User: The target is a STAS domain-containing protein from Planctomycetota, possibly just one domain of it: MSETEQTDTRTWQPSDGVLVITLPRHTPNGEALELAGEMAHTQPQRHVIVDFSRTQVMTSSMLSQLMVMERQLDAHDKKLILCSVPDNILRMFTCVGLRSLFLFAENQKAALESLGGARCKTGSV
The starting design is an 85-residue minibinder: NKIEELKKKLKRLKKAEKRVQKLLAADLQETIYKYQNGESGMTEEEYRKAVKQHMKDMRRVREYFREEKEEVEEELEEEEEEEEQ

A model of the two together, with the target as the first chain:
Amino acid sequence: MSETEQTDTRTWQPSDGVLVITLPRHTPNGEALELAGEMAHTQPQRHVIVDFSRTQVMTSSMLSQLMVMERQLDAHDKKLILCSVPDNILRMFTCVGLRSLFLFAENQKAALESLGGARCKTGSV
Amino acid sequence: NKIEELKKKLKRLKKAEKRVQKLLAADLQETIYKYQNGESGMTEEEYRKAVKQHMKDMRRVREYFREEKEEVEEELEEEEEEEEQ
Repeated sequence: MSETEQTDTRTWQPSDGVLVITLPRHTPNGEALELAGEMAHTQPQRHVIVDFSRTQVMTSSMLSQLMVMERQLDAHDKKLILCSVPDNILRMFTCVGLRSLFLFAENQKAALESLGGARCKTGSV
Repeated sequence: NKIEELKKKLKRLKKAEKRVQKLLAADLQETIYKYQNGESGMTEEEYRKAVKQHMKDMRRVREYFREEKEEVEEELEEEEEEEEQ
């Protein structure tokens, strides 16, 4: 059984105020994204970046989970940014009329820069 | 103007709601069809879980758009009342 790798959503925290969620290579991922959304809910006050670099397919369940996450984050003045989104998925957002309701970035670096992650002083100087 | 912008936003939300609901319904129908024809590879328990997830997702989408539309409708009502004063 190789399902563990197919459902393994990866997360990491580049700073205290940001959570990065990297979606798995294979779909569907509704349960994994729901778990990540619960993590964001139990530790509110973090911006969330969802990285699509490993996934080529988006299910309607993933879409519904992203919509819920966006509202939860917006309620706490936090942002949801989708990055590295393949063209076919971006076209889907456009076709259903949701493109303007979500924030997109080229990659994780661009997403982090848009959040102003430079607020932390560099103590190593 | 603000009233016109809010009316346009409400129209976009109603259109997006229809399109997203159509997408979710199509996915549910495909899941049902594949299972009933033995094409899904799912056990009965996995199928029931998948359908339950689809229904949960459809409920989430309904609630999302209901809340979004209510916010816009409240703002529109406030703006229209200010114009009458």
How does it sit?

Advisor: All structures and effects here are predicted; none comes from a measurement. The binder's first helix lays L13, A16, R19 and V20 against the target's V96, G97, L98 and L101, while L24 and D27 meet target S60. Its second helix sets D57 against target S61 and S64, and V61, Y64 and F65 against target M67. Binder K56 and R60 pair with target E34, and binder E67, E68 and E71 with target R71. This design is the first reference, and each step is compared with the best so far.

User: Is binding better after V20I/K49E, or not?

Advisor: Not. It's predicted to be far worse. Binder I20 keeps valine's contacts with target V96 and L98 and adds M67, while position 49 has no steady contact either way. Crowding at 20 or the charge reversal at 49 could be responsible; the contacts don't settle it.

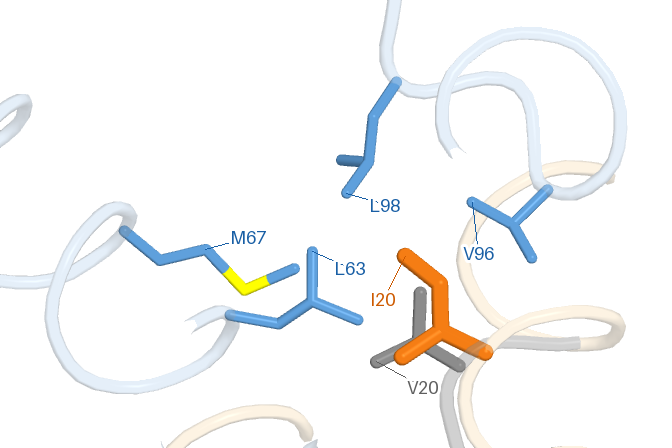
V20I beside target L63, M67, V96 and L98, with the old side chain gray, the new one orange and target residues blue. These views use one predicted model apiece and draw its polar contacts as dashes; the text goes by what most predictions agree on, which may be fewer bonds.

User: I wonder if you could help me understand the effect of K56R/Y64H on how well the binder recognises the target.

Advisor: Predicted recognition suffers badly, and the binder can't be placed reliably. Its K56 pairs with target E34 in the reference, and its Y64 lies against target M67 and R71. Arginine keeps the charge, so the smaller, more polar histidine is the likelier cause, though neither is tested alone.

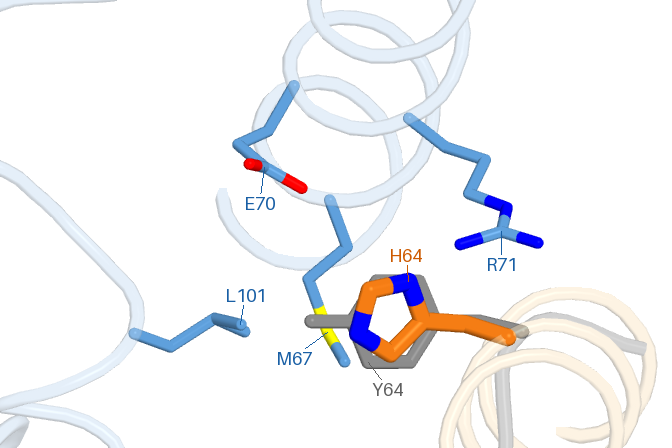
Y64H with target M67, E70, R71 and L101.

User: Would you expect D27N to loosen this binder's hold on the target?

Advisor: No, it should tighten it. Binder N27 hydrogen-bonds to target S60 as the aspartate does, and binder D57 gains a bond to the backbone of target S61. A neutral amide may suit this serine patch because it costs less to shield from water. This becomes the reference.

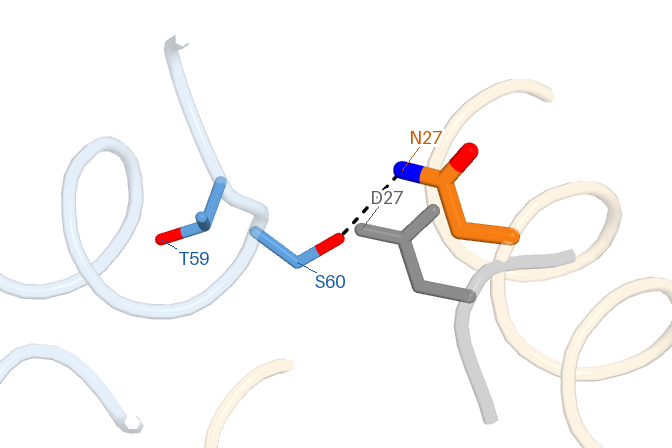
D27N near target T59 and S60.

User: i'm worried L23M/Y64F might wreck binding. should i be?

Advisor: No, the pair is predicted to enhance it. Binder position 23 touches target M92 before and after. Binder F64 keeps target M67 and R71 and adds E70 and L101. Without the hydroxyl, the ring may settle better among nonpolar atoms, though the credit can't be divided. Both replacements join the reference.

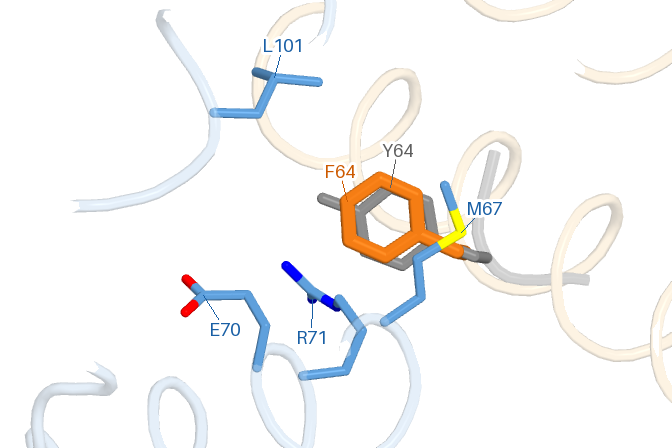
Y64F among target M67, E70, R71 and L101.

User: Any binding penalty from F64I/E68Q?

Advisor: Yes, a large predicted penalty. Binder I64 picks up target V68 but loses E70 and L101, suggesting that a short, branched chain can't cover what the ring does. Binder Q68 still touches target R71 but forms no salt bridge, and binder K56 loses its bridge to target E34.

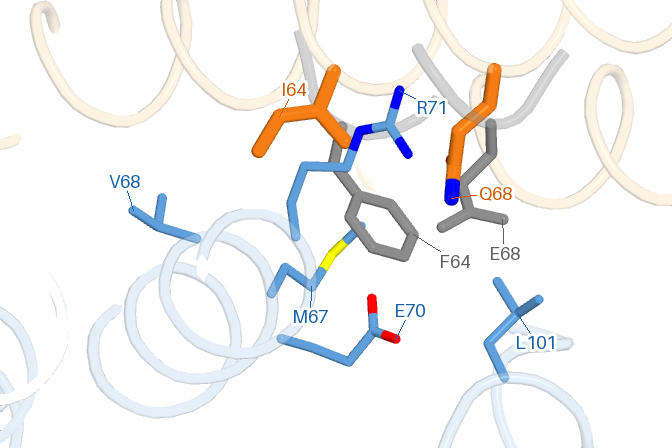
F64I/E68Q with target M67, V68, E70, R71 and L101.

User: Is R60D/V61I likely to be harmful to binding?

Advisor: Yes, likely very harmful. Binder D60 keeps target V68 but loses S64, and brings negative charge toward target E34. Binder I61 adds target S64 to M67, yet the binder's N27 hydrogen bond and K56 salt bridge disappear. Repulsion or extra bulk may be shifting the helices.

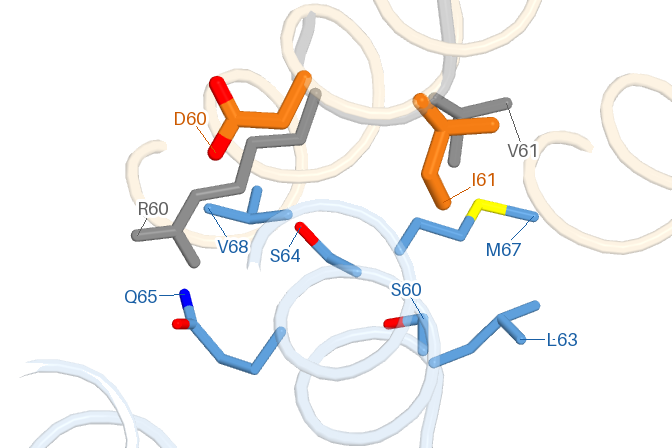
R60D/V61I with target S60, L63, S64, Q65, M67 and V68.

User: Is binding better after V20W/D57V, or not?

Advisor: Not. It's far worse in the prediction, with no dependable placement. Tryptophan may be too big for binder V20's spot against target V96 and L98, and valine's side chain can't reproduce binder D57's hydrogen bonds to target S61 and S64. Either could suffice.

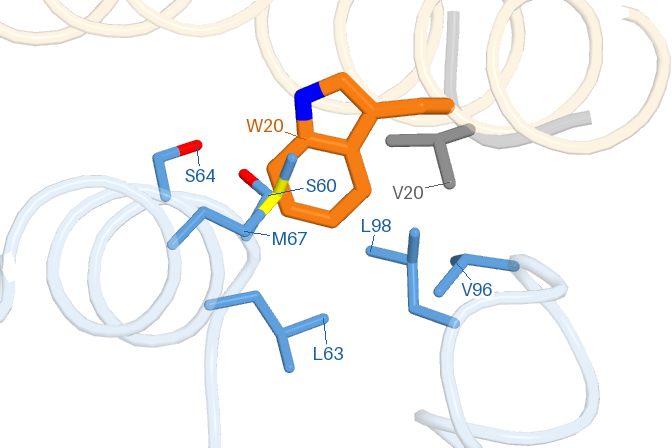
V20W with target S60, L63, S64, M67, V96 and L98.

User: Could you help me understand the effect of L24K/F65A on recognition of the target?

Advisor: Recognition is expected to suffer greatly, and no clear bound arrangement emerges. In the reference, binder L24 rests on target S60, and binder F65 on target M67 and L98. Adding a charge and removing a ring plausibly undermine both the interface and the packing between the binder's helices.

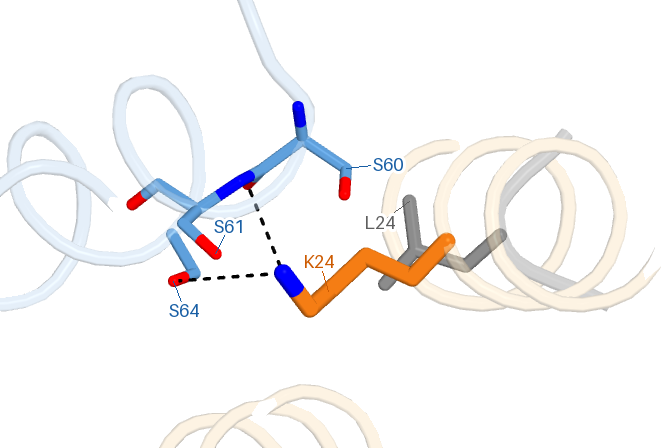
L24K near target S60, S61 and S64.

User: Would you expect L13I/E67V to loosen the hold?

Advisor: Yes, the modelled hold loosens. Binder I13 lacks leucine's steady contact with target L101, and binder V67 only grazes target R71, where glutamate forms a salt bridge. Losing that charge pair is a plausible cause, but it isn't isolated.

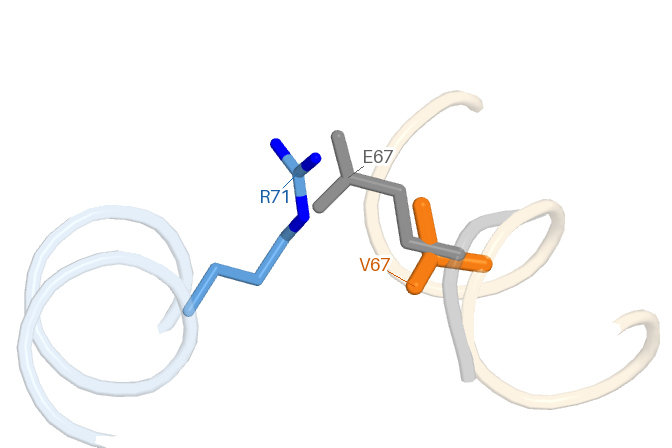
E67V beside target R71.

User: i'm worried R60H/E68A might wreck binding. should i be?

Advisor: Yes, binding is predicted to worsen. Binder H60 keeps target V68 but loses S64, and binder A68 scarcely reaches target R71, giving up the salt bridge. Binder N27 also loses its bond to target S60. The shorter side chains may leave the second helix less supported.

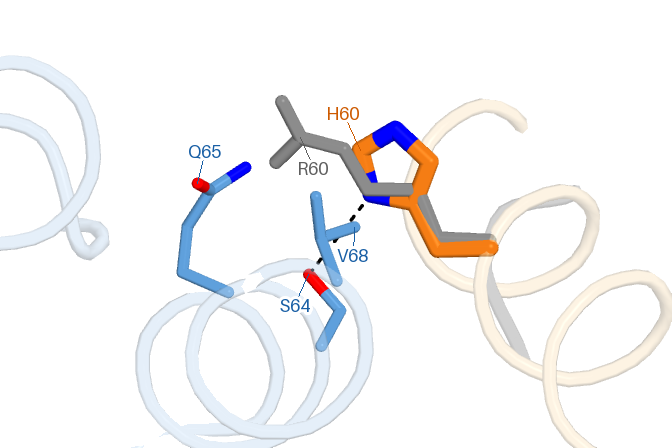
R60H with target S64, Q65 and V68.

User: Any binding penalty from F64Y/E68F?

Advisor: Yes, a computed penalty. Back as tyrosine, binder residue 64 loses target E70 and L101. Binder F68 touches target R71 and L101, but neither it nor binder E67 now forms a salt bridge with that arginine. The new ring apparently doesn't make up for these losses.

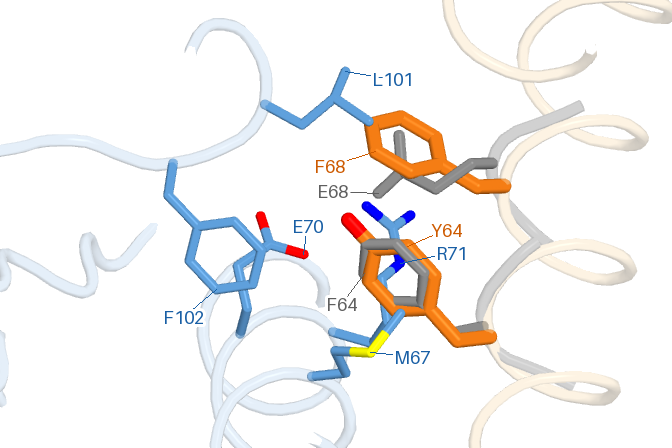
F64Y/E68F with target M67, E70, R71, L101 and F102.

User: Is V61I/F64H likely to be harmful?

Advisor: Yes, likely severely so, and the binder's position becomes uncertain. Binder V61 and F64 both rest on target M67 in the reference, and this pair adds bulk at one and polarity at the other. Each replacement has appeared in another poorly faring pair, so both are suspect.

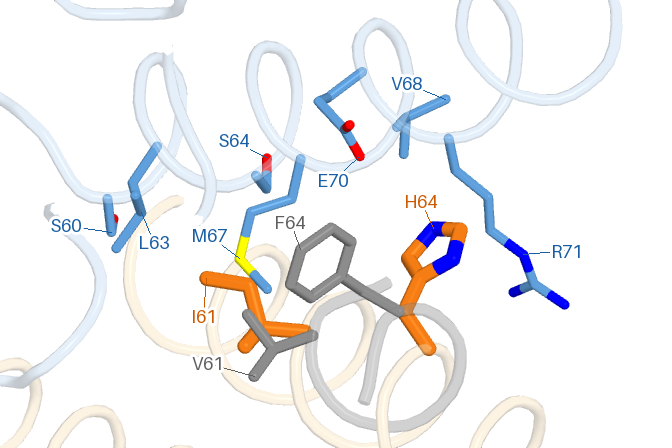
V61I/F64H with target S60, L63, S64, M67, V68, E70 and R71.

User: Is binding better after L13I/V61A, or not?

Advisor: Better, yes, as predicted. Binder A61 still touches target M67, and binder F64 now reaches target F102. Binder I13 only brushes target L101, while binder M23 and L24 ease off target M92 and S60. The smaller alanine may let the second helix settle closer, although L13I could contribute. Both carry into the reference.

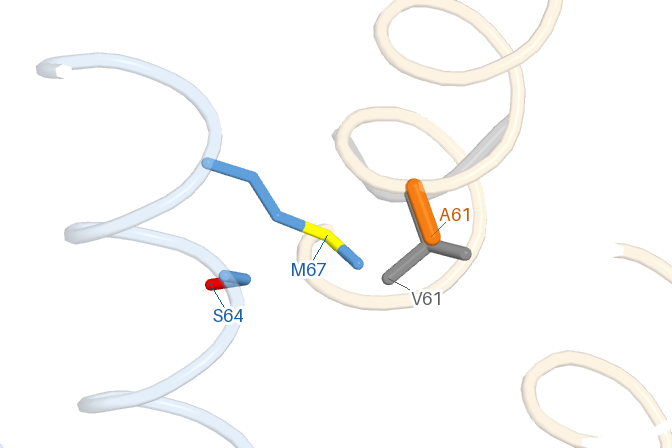
V61A beside target S64 and M67.

User: Help me understand the effect of M23N on how well the binder recognises the target.

Advisor: Predicted recognition suffers sharply. Binder M23 only skims target L63 and V96, and N23 skims V96 alone. Binder N27 loses its bond to target S60, while binder D57 gains one. Such light contacts hardly explain the drop; asparagine may weaken the helix or suit its nonpolar surroundings poorly.

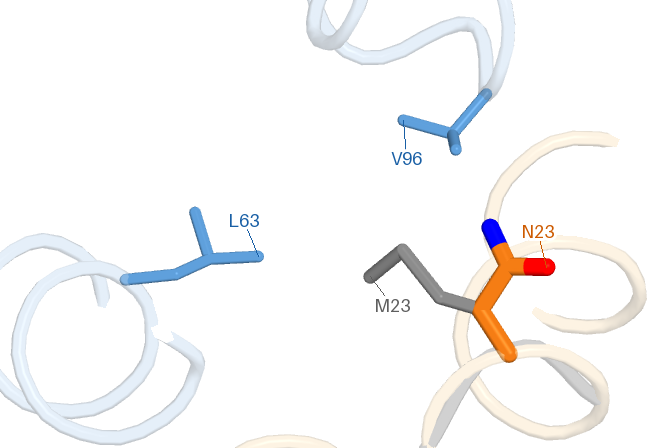
M23N near target L63 and V96.

User: Would you expect E68L/E71Q to loosen the hold?

Advisor: No, the computed hold is about the same. Both binder glutamates give up salt bridges to target R71, but also stop facing the like charges of target E70 and D74. Binder L68 leans on the arginine, and binder Q71 hydrogen-bonds to target R71 and D74. Gains and losses may cancel, and the reference stands.

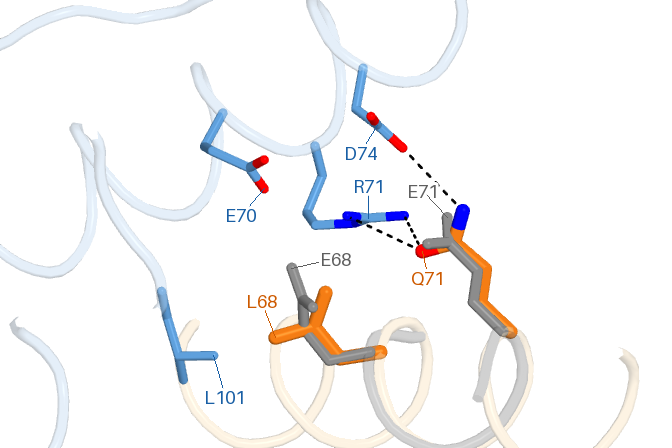
E68L/E71Q with target E70, R71, D74 and L101.

User: i'm worried K9R/E68L might wreck binding. should i be?

Advisor: No, it seems to leave predicted binding alone. Binder R9 just grazes target L101, where lysine has no steady contact. Binder L68 again swaps the salt bridge for nonpolar contact with target R71, and binder F64 again loses target L101. That bridge looks replaceable, but nothing is carried forward.

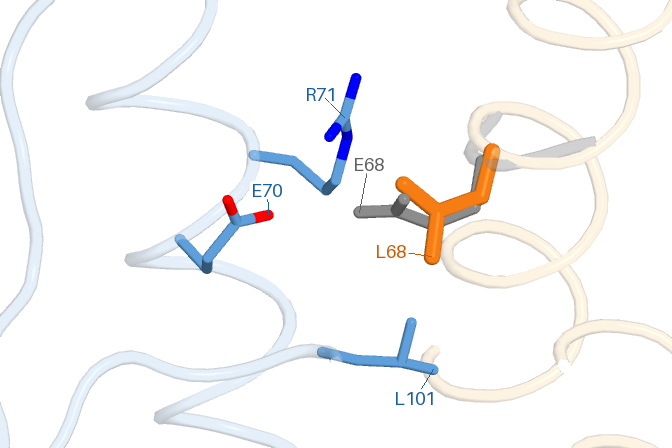
E68L with target E70, R71 and L101.

User: Any binding penalty from L24W/F64I?

Advisor: Yes, a heavy predicted one, with no trustworthy placement. Binder L24 sits lightly by target S60, where tryptophan may not fit. Isoleucine removes the binder's F64 ring, which spans target M67, E70, R71, L101 and F102. That echoes the earlier F64I pair, without isolating it.

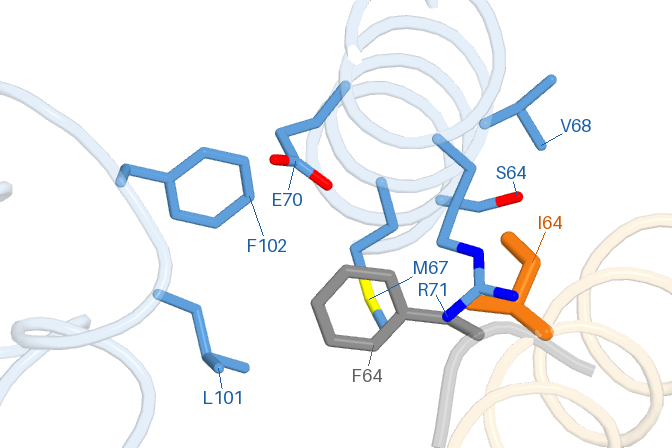
F64I with target S64, M67, V68, E70, R71, L101 and F102.

User: Is D57N likely to be harmful to binding?

Advisor: No, likely neutral. Like the aspartate, binder N57 hydrogen-bonds to target S61 and S64, and binder R60 gains a bond to target S64. Hydrogen bonding seems to matter more here than charge. The reference keeps D57.

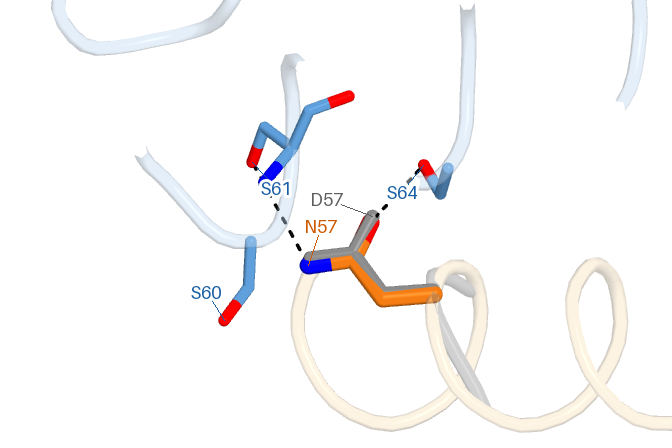
D57N with target S60, S61 and S64.

User: Which design comes out best overall?

Advisor: The one carrying L13I/L23M/D27N/V61A/Y64F, which is predicted to bind far better than the start, with a confidently modelled interface: NKIEELKKKLKRIKKAEKRVQKMLAANLQETIYKYQNGESGMTEEEYRKAVKQHMKDMRRAREFFREEKEEVEEELEEEEEEEEQ

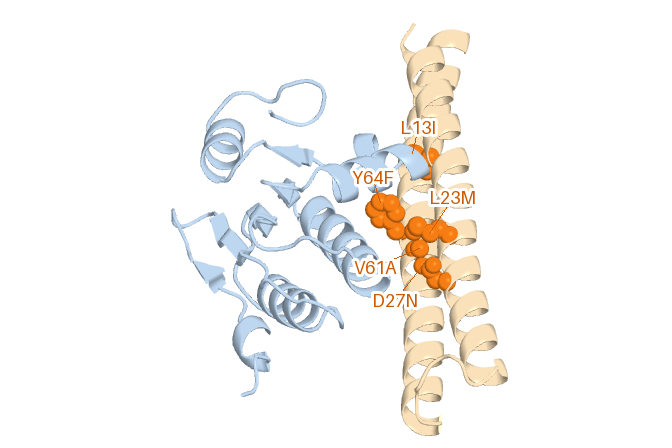
The whole final complex, with the target pale blue, the binder pale orange and side chains that differ from the start as orange spheres.

User: So what does this target want from a binder?

Advisor: The predictions favor nonpolar cover for the target's M67, L98, L101 and F102: phenylalanines at binder 64 and 65, with a small residue at 61. Valine at binder 20 suits target V96 and L98, and leucine or methionine suits binder 23. For the target's S60, S61 and S64, they favor hydrogen-bonding partners, namely asparagine at binder 27 and aspartate or asparagine at 57.

Around that center, they favor binder K56 and R60 facing target E34, and binder E67 facing target R71. Binder 68 and 71 are more forgiving, accepting leucine at 68 and, alongside it, glutamine at 71.

They disfavor asparagine at binder 23, a replacement tested alone. The other cautions come from paired replacements and are less certain: avoid histidine or isoleucine at binder 64, extra bulk at 20, 24 or 61, shorter side chains at 60, and the loss of hydrogen bonding at 57, the ring at 65 or the negative charge at 67.